# Single replacements in a nanobody against Kordiimonas HspQ

Target, heat shock protein HspQ from Kordiimonas: MAKIHIAQFAPGQIVKHTAFGYRALIFDVDATYSQSPEWYDIMAEGKPRKDRPWYHILVDGEDHTTYVAECNLEICHETDCFEHPMMDSLFDPAAHSVSDYAARFVVN

Starting nanobody, numbered sequentially along the chain: QVQLQESGGGLVQPGGSLRLSCAASGDVFSIHLTGWYRQSPGKQRELVATILNNGRIIHVYSVKGRFTISRENAKNAWYLQMNSLKPEDTGVYYCHADLPFGPISWGQGTQVTVSS

Here is the predicted structure of the unmutated complex.
Amino acid sequence: MAKIHIAQFAPGQIVKHTAFGYRALIFDVDATYSQSPEWYDIMAEGKPRKDRPWYHILVDGEDHTTYVAECNLEICHETDCFEHPMMDSLFDPAAHSVSDYAARFVVN
Amino acid sequence: QVQLQESGGGLVQPGGSLRLSCAASGDVFSIHLTGWYRQSPGKQRELVATILNNGRIIHVYSVKGRFTISRENAKNAWYLQMNSLKPEDTGVYYCHADLPFGPISWGQGTQVTVSS
Repeated sequence: MAKIHIAQFAPGQIVKHTAFGYRALIFDVDATYSQSPEWYDIMAEGKPRKDRPWYHILVDGEDHTTYVAECNLEICHETDCFEHPMMDSLFDPAAHSVSDYAARFVVN
Repeated sequence: QVQLQESGGGLVQPGGSLRLSCAASGDVFSIHLTGWYRQSPGKQRELVATILNNGRIIHVYSVKGRFTISRENAKNAWYLQMNSLKPEDTGVYYCHADLPFGPISWGQGTQVTVSS
């Protein structure tokens, strides 16, 4: 029986990348690594464990997204003024407070 | 670098249907997620639907239940089935592919016009 590792972060939460320092807004969570083996070999610096949570994130101030292992994320205390073109479409624009984003995240 | 080609747009009456297609070529193994945006006249480009490589689908509320996105990984293609079309769905539809560390790859756009 595979052990289930509880995700430390949730959709709607702003976090910081431990190595690169950028802020990220989480919009989805995988219990384990879900991209291709080729993506892992090319993009997953430091070869983080695949059997832990991985996060789909919006990169602050950019127009792209990426995929990050839990061990490369930490709590971010600066949650103001996050900017991303997908943010309003993925989250309710009426709730601009970071604390409110998770309650309005649309996943289907 | 990734190149994207849309097809399937056109003129349709209200209540009609269209199916948009996007084909990707180039360095497709780096793609994180794919989907469709649209831009209506006088408005900003907005997300319509996206599909993650884990198969999870995200729609915006205005199209939920009417549009269906799907992905064919073997062909590096994804599709937008648009049903029950309304005049407010008129716009240019762009497929996109997100790559880590940017930039987003965009198609050139296909016009969808819903008019009686």

All structures and binding outcomes described here come from computation rather than experiment.

## Design 1: p.His32Asp

Per the model, binding after p.His32Asp drops far below that of the starting nanobody, which remains the current lead. In CDR1, His32 hydrogen-bonds to target His56 and Thr65 and rests against both, as well as Thr66 and Tyr67. The variant cannot be placed reliably on the target. A negative charge may be poorly tolerated in this uncharged patch.

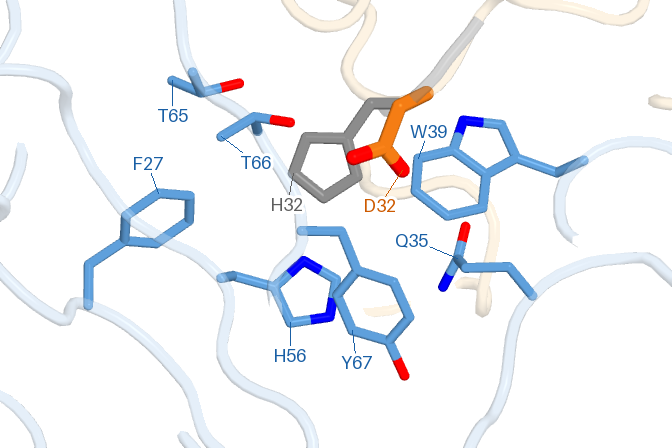
Binder p.His32Asp near target His56, Thr65, Thr66 and Tyr67, with the old side chain in gray, the new one in orange and target residues in blue. Dashes in these pictures mark polar contacts in a single prediction; some don't hold up in repeat predictions, and the text doesn't count them.

## Design 2: p.Leu33Tyr

Given p.Leu33Tyr, the variant is expected to fall short of the current lead in binding HspQ. Leu33, in CDR1, lies against target Phe27 and Thr65. No dependable binding geometry emerges with tyrosine, whose large, rigid ring may not fit this space.

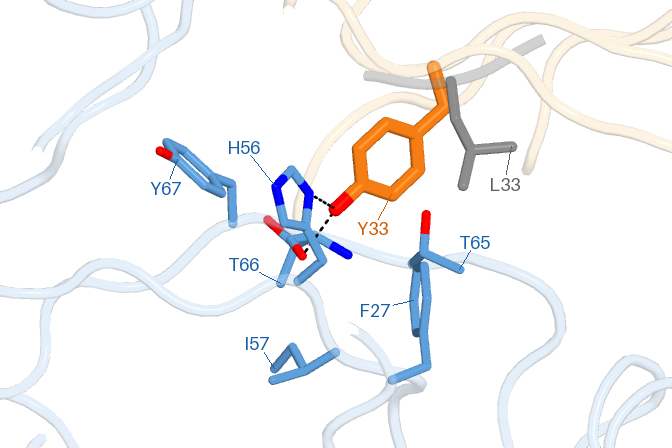
Binder p.Leu33Tyr near target Phe27, His56 and Thr65.

## Design 3: p.Arg56Leu

The replacement p.Arg56Leu likely disfavors complex formation strongly. Arg56, in CDR2, forms salt bridges with target Asp28 and Asp30, hydrogen-bonds to the Val29 backbone and touches Val107. The variant's position on the target is uncertain, but leucine can supply neither the charge nor the hydrogen bond, which probably explains the loss.

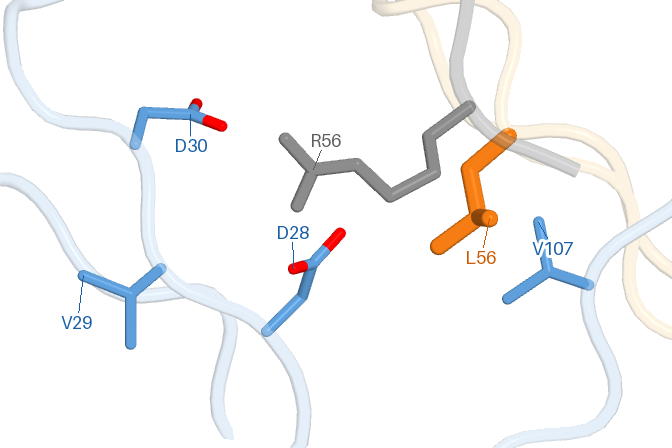
Binder p.Arg56Leu near target Asp28, Val29, Asp30 and Val107.

## Design 4: p.Leu33Ala

The predicted effect of p.Leu33Ala is unfavorable for binding. The model finds no convincing complex, and a methyl group is presumably too short to reach target Phe27 and Thr65 as leucine does. With both a larger and a smaller residue faring worse, this CDR1 position appears to need a close fit.

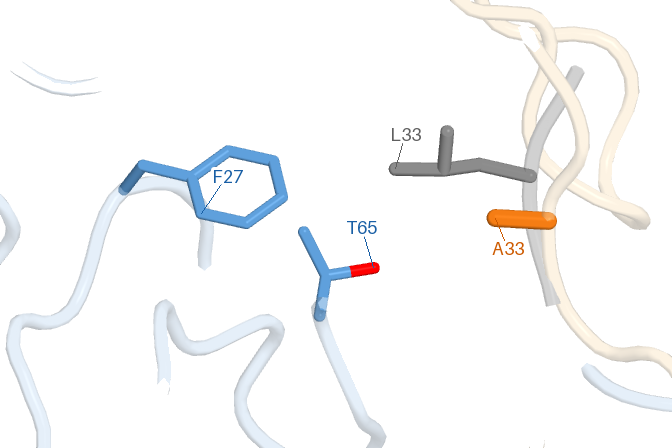
Binder p.Leu33Ala near target Phe27 and Thr65.

## Design 5: p.Leu52Asp

The replacement p.Leu52Asp makes predicted binding weaker. Leu52, in CDR2, sits against target Phe27, Asp28 and His56. The variant has no well-defined bound arrangement. Aspartate would remove nonpolar surface and bring a negative charge close to target Asp28, and either change could be costly.

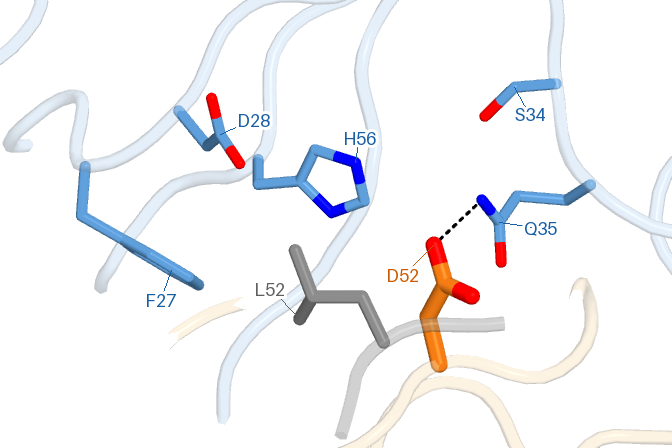
Binder p.Leu52Asp near target Phe27, Asp28 and His56.

## Design 6: p.Ile104Leu

Under p.Ile104Leu, modelled affinity stays about level, and the current lead is retained. Both isomers at this CDR3 position contact target Asp63 and His64, suggesting some tolerance of side-chain shape. Elsewhere, binder Asp98 gains contacts with target His64 and Thr65, while binder Leu33 loses target Phe27.

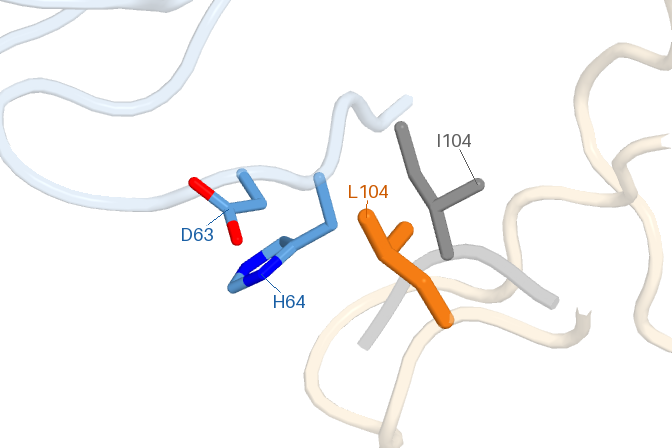
Binder p.Ile104Leu near target Asp63 and His64.

## Design 7: p.Arg56Thr

Per the model, binding after p.Arg56Thr moves downward relative to the current lead. No trustworthy placement is obtained. Threonine is polar but short and uncharged, so it cannot reproduce the salt bridges to target Asp28 and Asp30. Together with the leucine result, this points to a need for arginine's reach and charge.

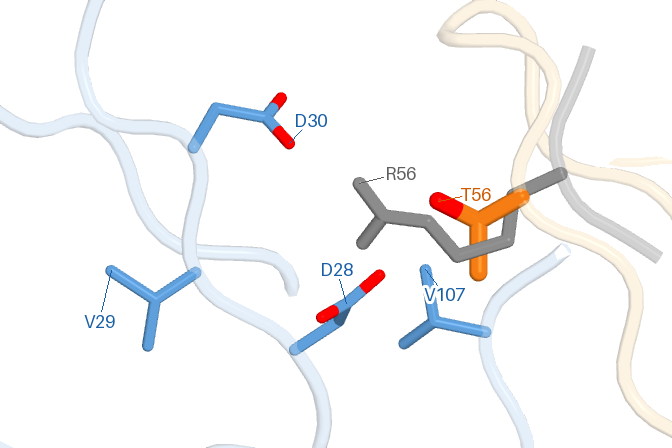
Binder p.Arg56Thr near target Asp28, Val29 and Asp30.

## Design 8: p.His32Asn

Given p.His32Asn, the variant is expected to surpass the current lead in binding, and it becomes the new lead. Asn32 keeps the hydrogen bond to target Thr65 and the contact with Thr66, gives up His56 and Tyr67, and adds a hydrogen bond to Gln35. Aspartate is nearly the same size yet fares far worse, so the neutral amide, which both donates and accepts hydrogen bonds, probably matters.

Elsewhere, binder Asn54, Tyr61 and Asp98 gain contacts with target Asp28, His96 and His64, respectively. Binder Leu33 and Ile58 lose target Phe27, and binder Arg56 loses its bond to the target Val29 backbone.

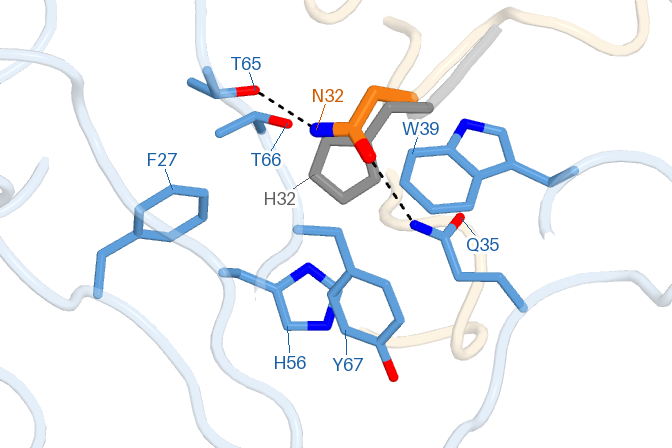
Binder p.His32Asn near target Gln35, His56, Thr65, Thr66 and Tyr67.

## Design 9: p.Ser30Asn

The replacement p.Ser30Asn likely disfavors complex formation relative to the current lead, which now carries Asn32. Ser30, in CDR1, makes a backbone hydrogen bond to target Trp39, whereas Asn30 only grazes Trp39, Ile42 and Met43. The larger side chain may shift the loop away from this helix, a cost apparently not offset by binder Leu33 regaining target Phe27.

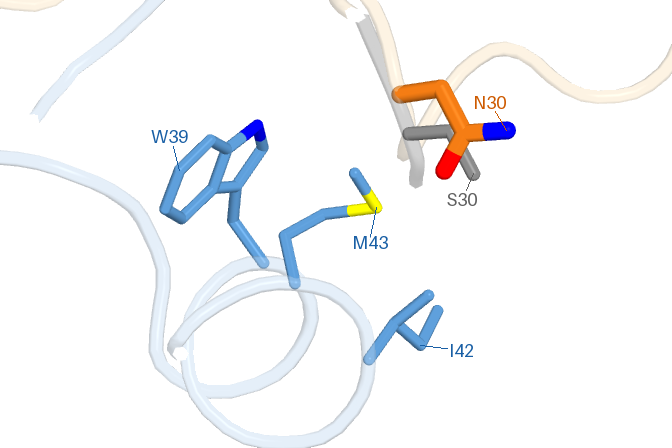
Binder p.Ser30Asn near target Trp39, Ile42 and Met43.

## Design 10: p.Ile31Arg

The predicted effect of p.Ile31Arg is highly unfavorable for binding. Ile31, in CDR1, has only marginal contact with target Trp39, yet the variant cannot be positioned with any certainty. The contacts do not explain this, although isoleucine may help shape the loop.

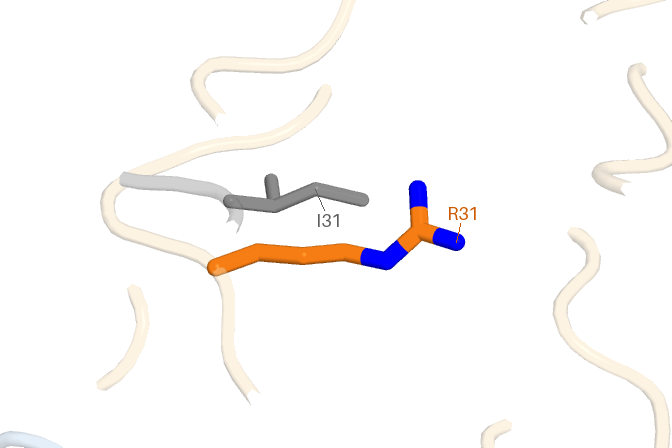
Binder p.Ile31Arg, with no target residue close enough to be drawn.

## Design 11: p.Leu52Met

The replacement p.Leu52Met makes predicted binding much weaker, and no reliable complex is obtained. Methionine is hydrophobic like leucine, but unbranched and more flexible. Since aspartate also lowers predicted binding, the surface formed by target Phe27, Asp28 and His56 seems to favor leucine's particular shape as well as its nonpolar character.

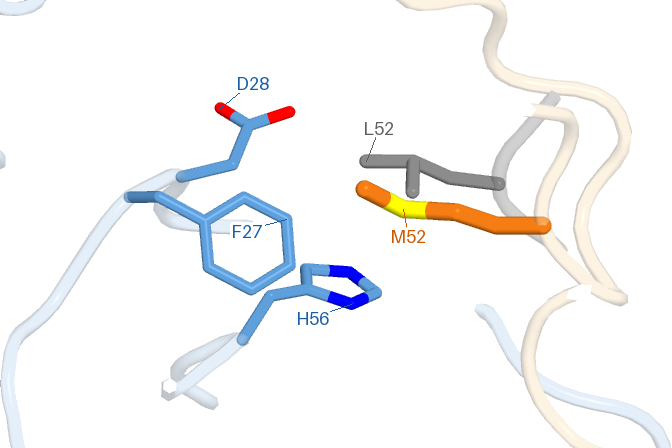
Binder p.Leu52Met near target Phe27, Asp28 and His56.

## Design 12: p.Asp98Glu

Under p.Asp98Glu, modelled affinity falls sharply. Asp98, in CDR3, hydrogen-bonds to both the side chain and backbone of target Thr65 and lies against His64 and Thr65. The variant's binding mode is unresolved. Glutamate preserves the charge, so its extra methylene probably carries the carboxylate out of position for these bonds.

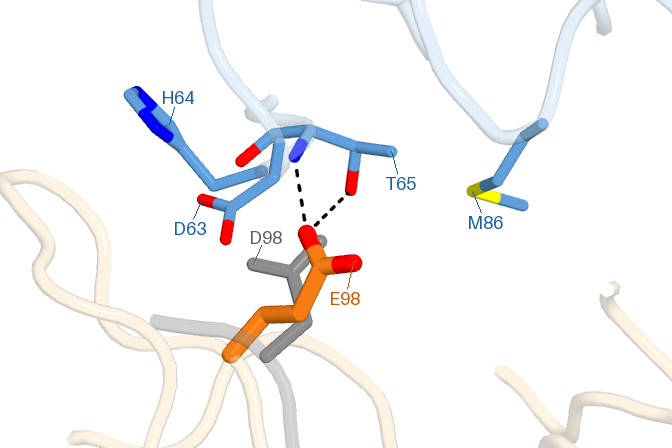
Binder p.Asp98Glu near target Asp63, His64 and Thr65.

## Design 13: p.Ile57Tyr

Per the model, binding after p.Ile57Tyr declines. Ile57, in CDR2, has no persistent target contact in the current lead. Tyr57 reaches target Val106, and binder Leu33 picks up target Met86. However, binder Ser30 loses its hydrogen bond to target Trp39, and binder Asn32 loses target Thr65 and Thr66. The new contacts appear to be a poor exchange for these CDR1 interactions.

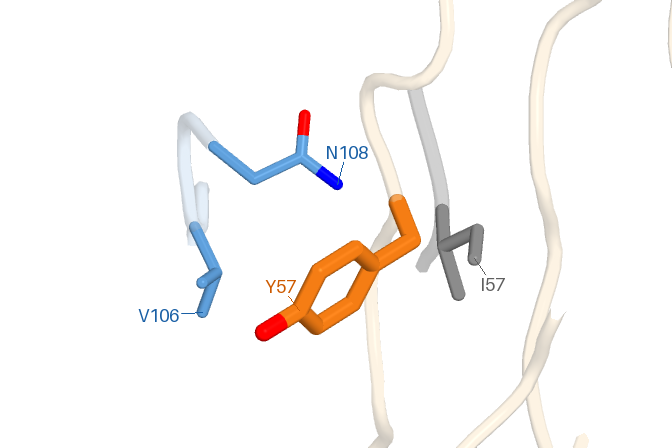
Binder p.Ile57Tyr near target Val106 and Asn108.

## Design 14: p.Asn53Gly

Given p.Asn53Gly, the variant is expected to bind better than the current lead, and it takes over with both Asn32 and Gly53. Asn53, in CDR2, touches and hydrogen-bonds to target Gln35, whereas glycine merely brushes Ser34 and Gln35.

Neighboring binder Asn54 now lies against target Ser34 and His56, giving up a hydrogen bond to Asp28 and close packing with Asp30. Binder Arg56 gains a salt bridge to target Asp30, and binder Tyr61 loses target His96. Glycine's small size and backbone freedom may let the loop settle more favorably, outweighing the lost bonds.

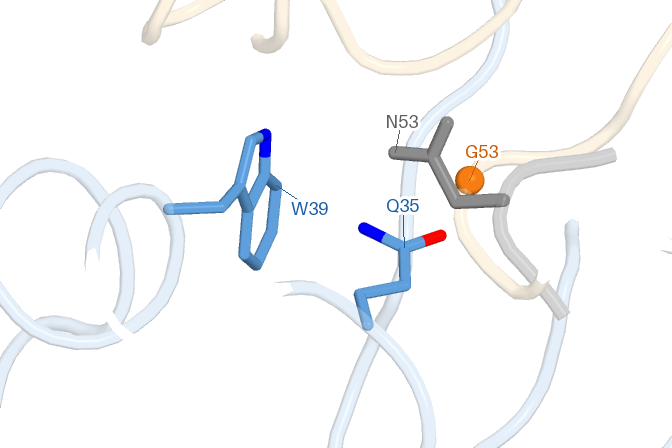
Binder p.Asn53Gly near target Gln35 and Trp39.

## Design 15: p.Pro103Leu

The replacement p.Pro103Leu likely hinders complex formation. Neither residue makes lasting target contact at this CDR3 position, so the effect is probably indirect, perhaps through loss of proline's backbone rigidity. The hydrogen bond from binder Ser30 to target Trp39 disappears, as do the contacts of binder Asn32 with target Thr65 and Thr66. New contacts of binder Asn32, Asn54 and Val60 with target Trp39, Asp30 and Ser89, respectively, do not appear to compensate.

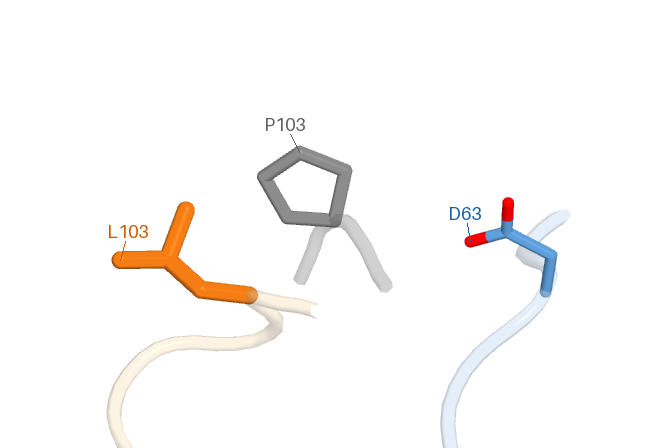
Binder p.Pro103Leu near target Asp63.

## Design 16: p.Leu99Ile

The predicted effect of p.Leu99Ile is favorable for binding, and it joins Asn32 and Gly53 in the current lead. In CDR3, Leu99 only skims target His64 and Thr65, and Ile99 is similarly peripheral to Met43 and His64.

The larger changes occur next door. Binder Pro100 trades target Trp39 for Thr66, while binder Phe101 leaves target Met43, meets Tyr22 and forms a backbone hydrogen bond to His64. Isoleucine branches closer to the backbone than leucine and may favor this loop arrangement.

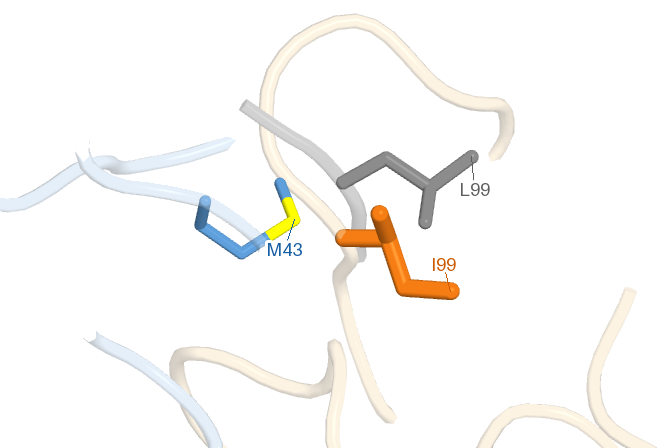
Binder p.Leu99Ile near target Met43.

## Design 17: p.Leu33Val

The replacement p.Leu33Val makes predicted binding far weaker. In the current lead, Leu33 rests against target Thr65 and Met86. The variant yields no credible bound structure, and valine may be too short or branch too early to fill this space. Tyrosine, alanine and valine all fare worse than leucine, consistent with a strict shape requirement.

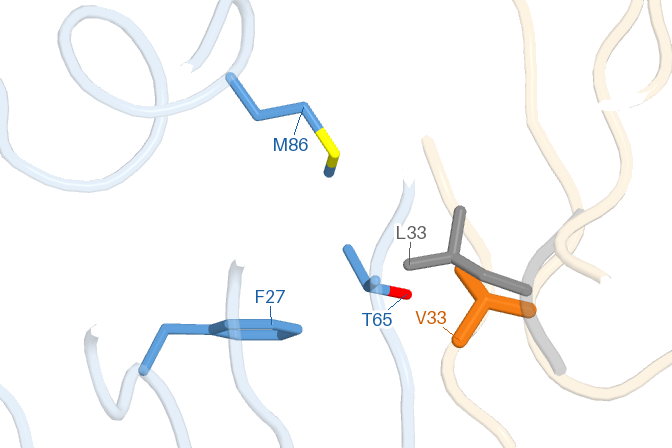
Binder p.Leu33Val near target Phe27, Thr65 and Met86.

## Design 18: p.Asn54Ser

Under p.Asn54Ser, modelled affinity is essentially unchanged, and the current lead stands. Asn54, in CDR2, hydrogen-bonds to target Asp30 and His56 and touches Ser34, whereas Ser54 makes a backbone-to-backbone hydrogen bond with Ser34. Binder Ile31 gains a backbone hydrogen bond to target Trp39, and binder Leu33 loses target Thr65. These exchanges appear to balance.

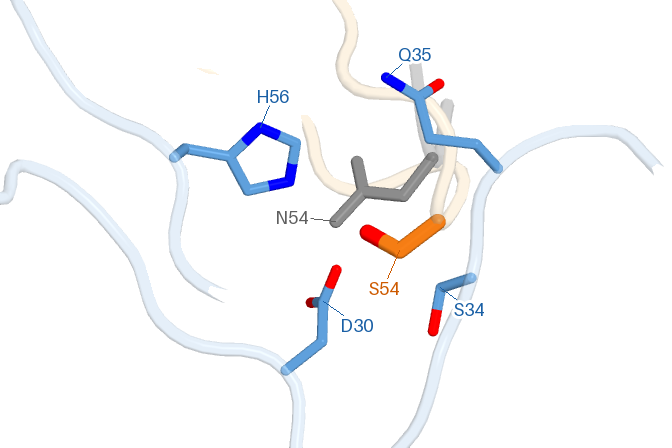
Binder p.Asn54Ser near target Asp30, Ser34, Gln35 and His56.

## Final design and what HspQ favors

The best design overall is p.His32Asn + p.Asn53Gly + p.Leu99Ile. It is predicted to bind far better than the starting nanobody, and its interface is modelled with confidence.

Final nanobody: QVQLQESGGGLVQPGGSLRLSCAASGDVFSINLTGWYRQSPGKQRELVATILGNGRIIHVYSVKGRFTISRENAKNAWYLQMNSLKPEDTGVYYCHADIPFGPISWGQGTQVTVSS

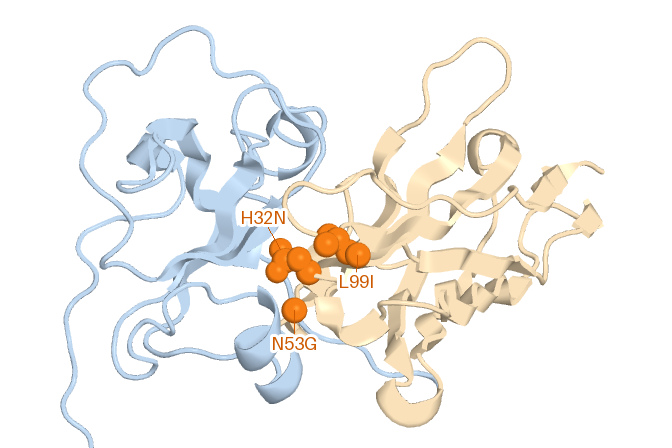
The final complex, with the target in pale blue, the binder in pale orange and the side chains that differ from the start as orange spheres.

The predictions favor three polar anchors on the binder. Arg56 offers a long, positive side chain to target Asp28 and Asp30. Asp98 offers a short carboxylate to target Thr65, and Asn32 offers a neutral amide to target Gln35 and Thr65.

They also favor closely fitted leucines, with binder Leu33 against target Thr65 and Met86, and binder Leu52 against target Phe27, Asp28 and His56. Binder Ser30 is preferred over asparagine beside target Trp39. Binder Ile58 on target Phe27 and Leu90, and binder Phe101 on target Tyr22, Val59 and His64, extend the interface, although neither is varied here.

Binder residues with little direct contact also matter, probably by shaping the loops: the predictions prefer Ile31, Gly53, Ile99 and Pro103. Position 54 accepts asparagine or serine, and position 104 accepts isoleucine or leucine.

The predictions disfavor aspartate at binder position 32 or 52, loss of the charge at 56, and changes that disrupt CDR1's hold on target Trp39, Thr65 and Thr66, as tyrosine at 57 does. Even the conservative replacements p.Leu33Val, p.Leu52Met and p.Asp98Glu carry large predicted costs, suggesting that length and branching matter here as well as chemical class.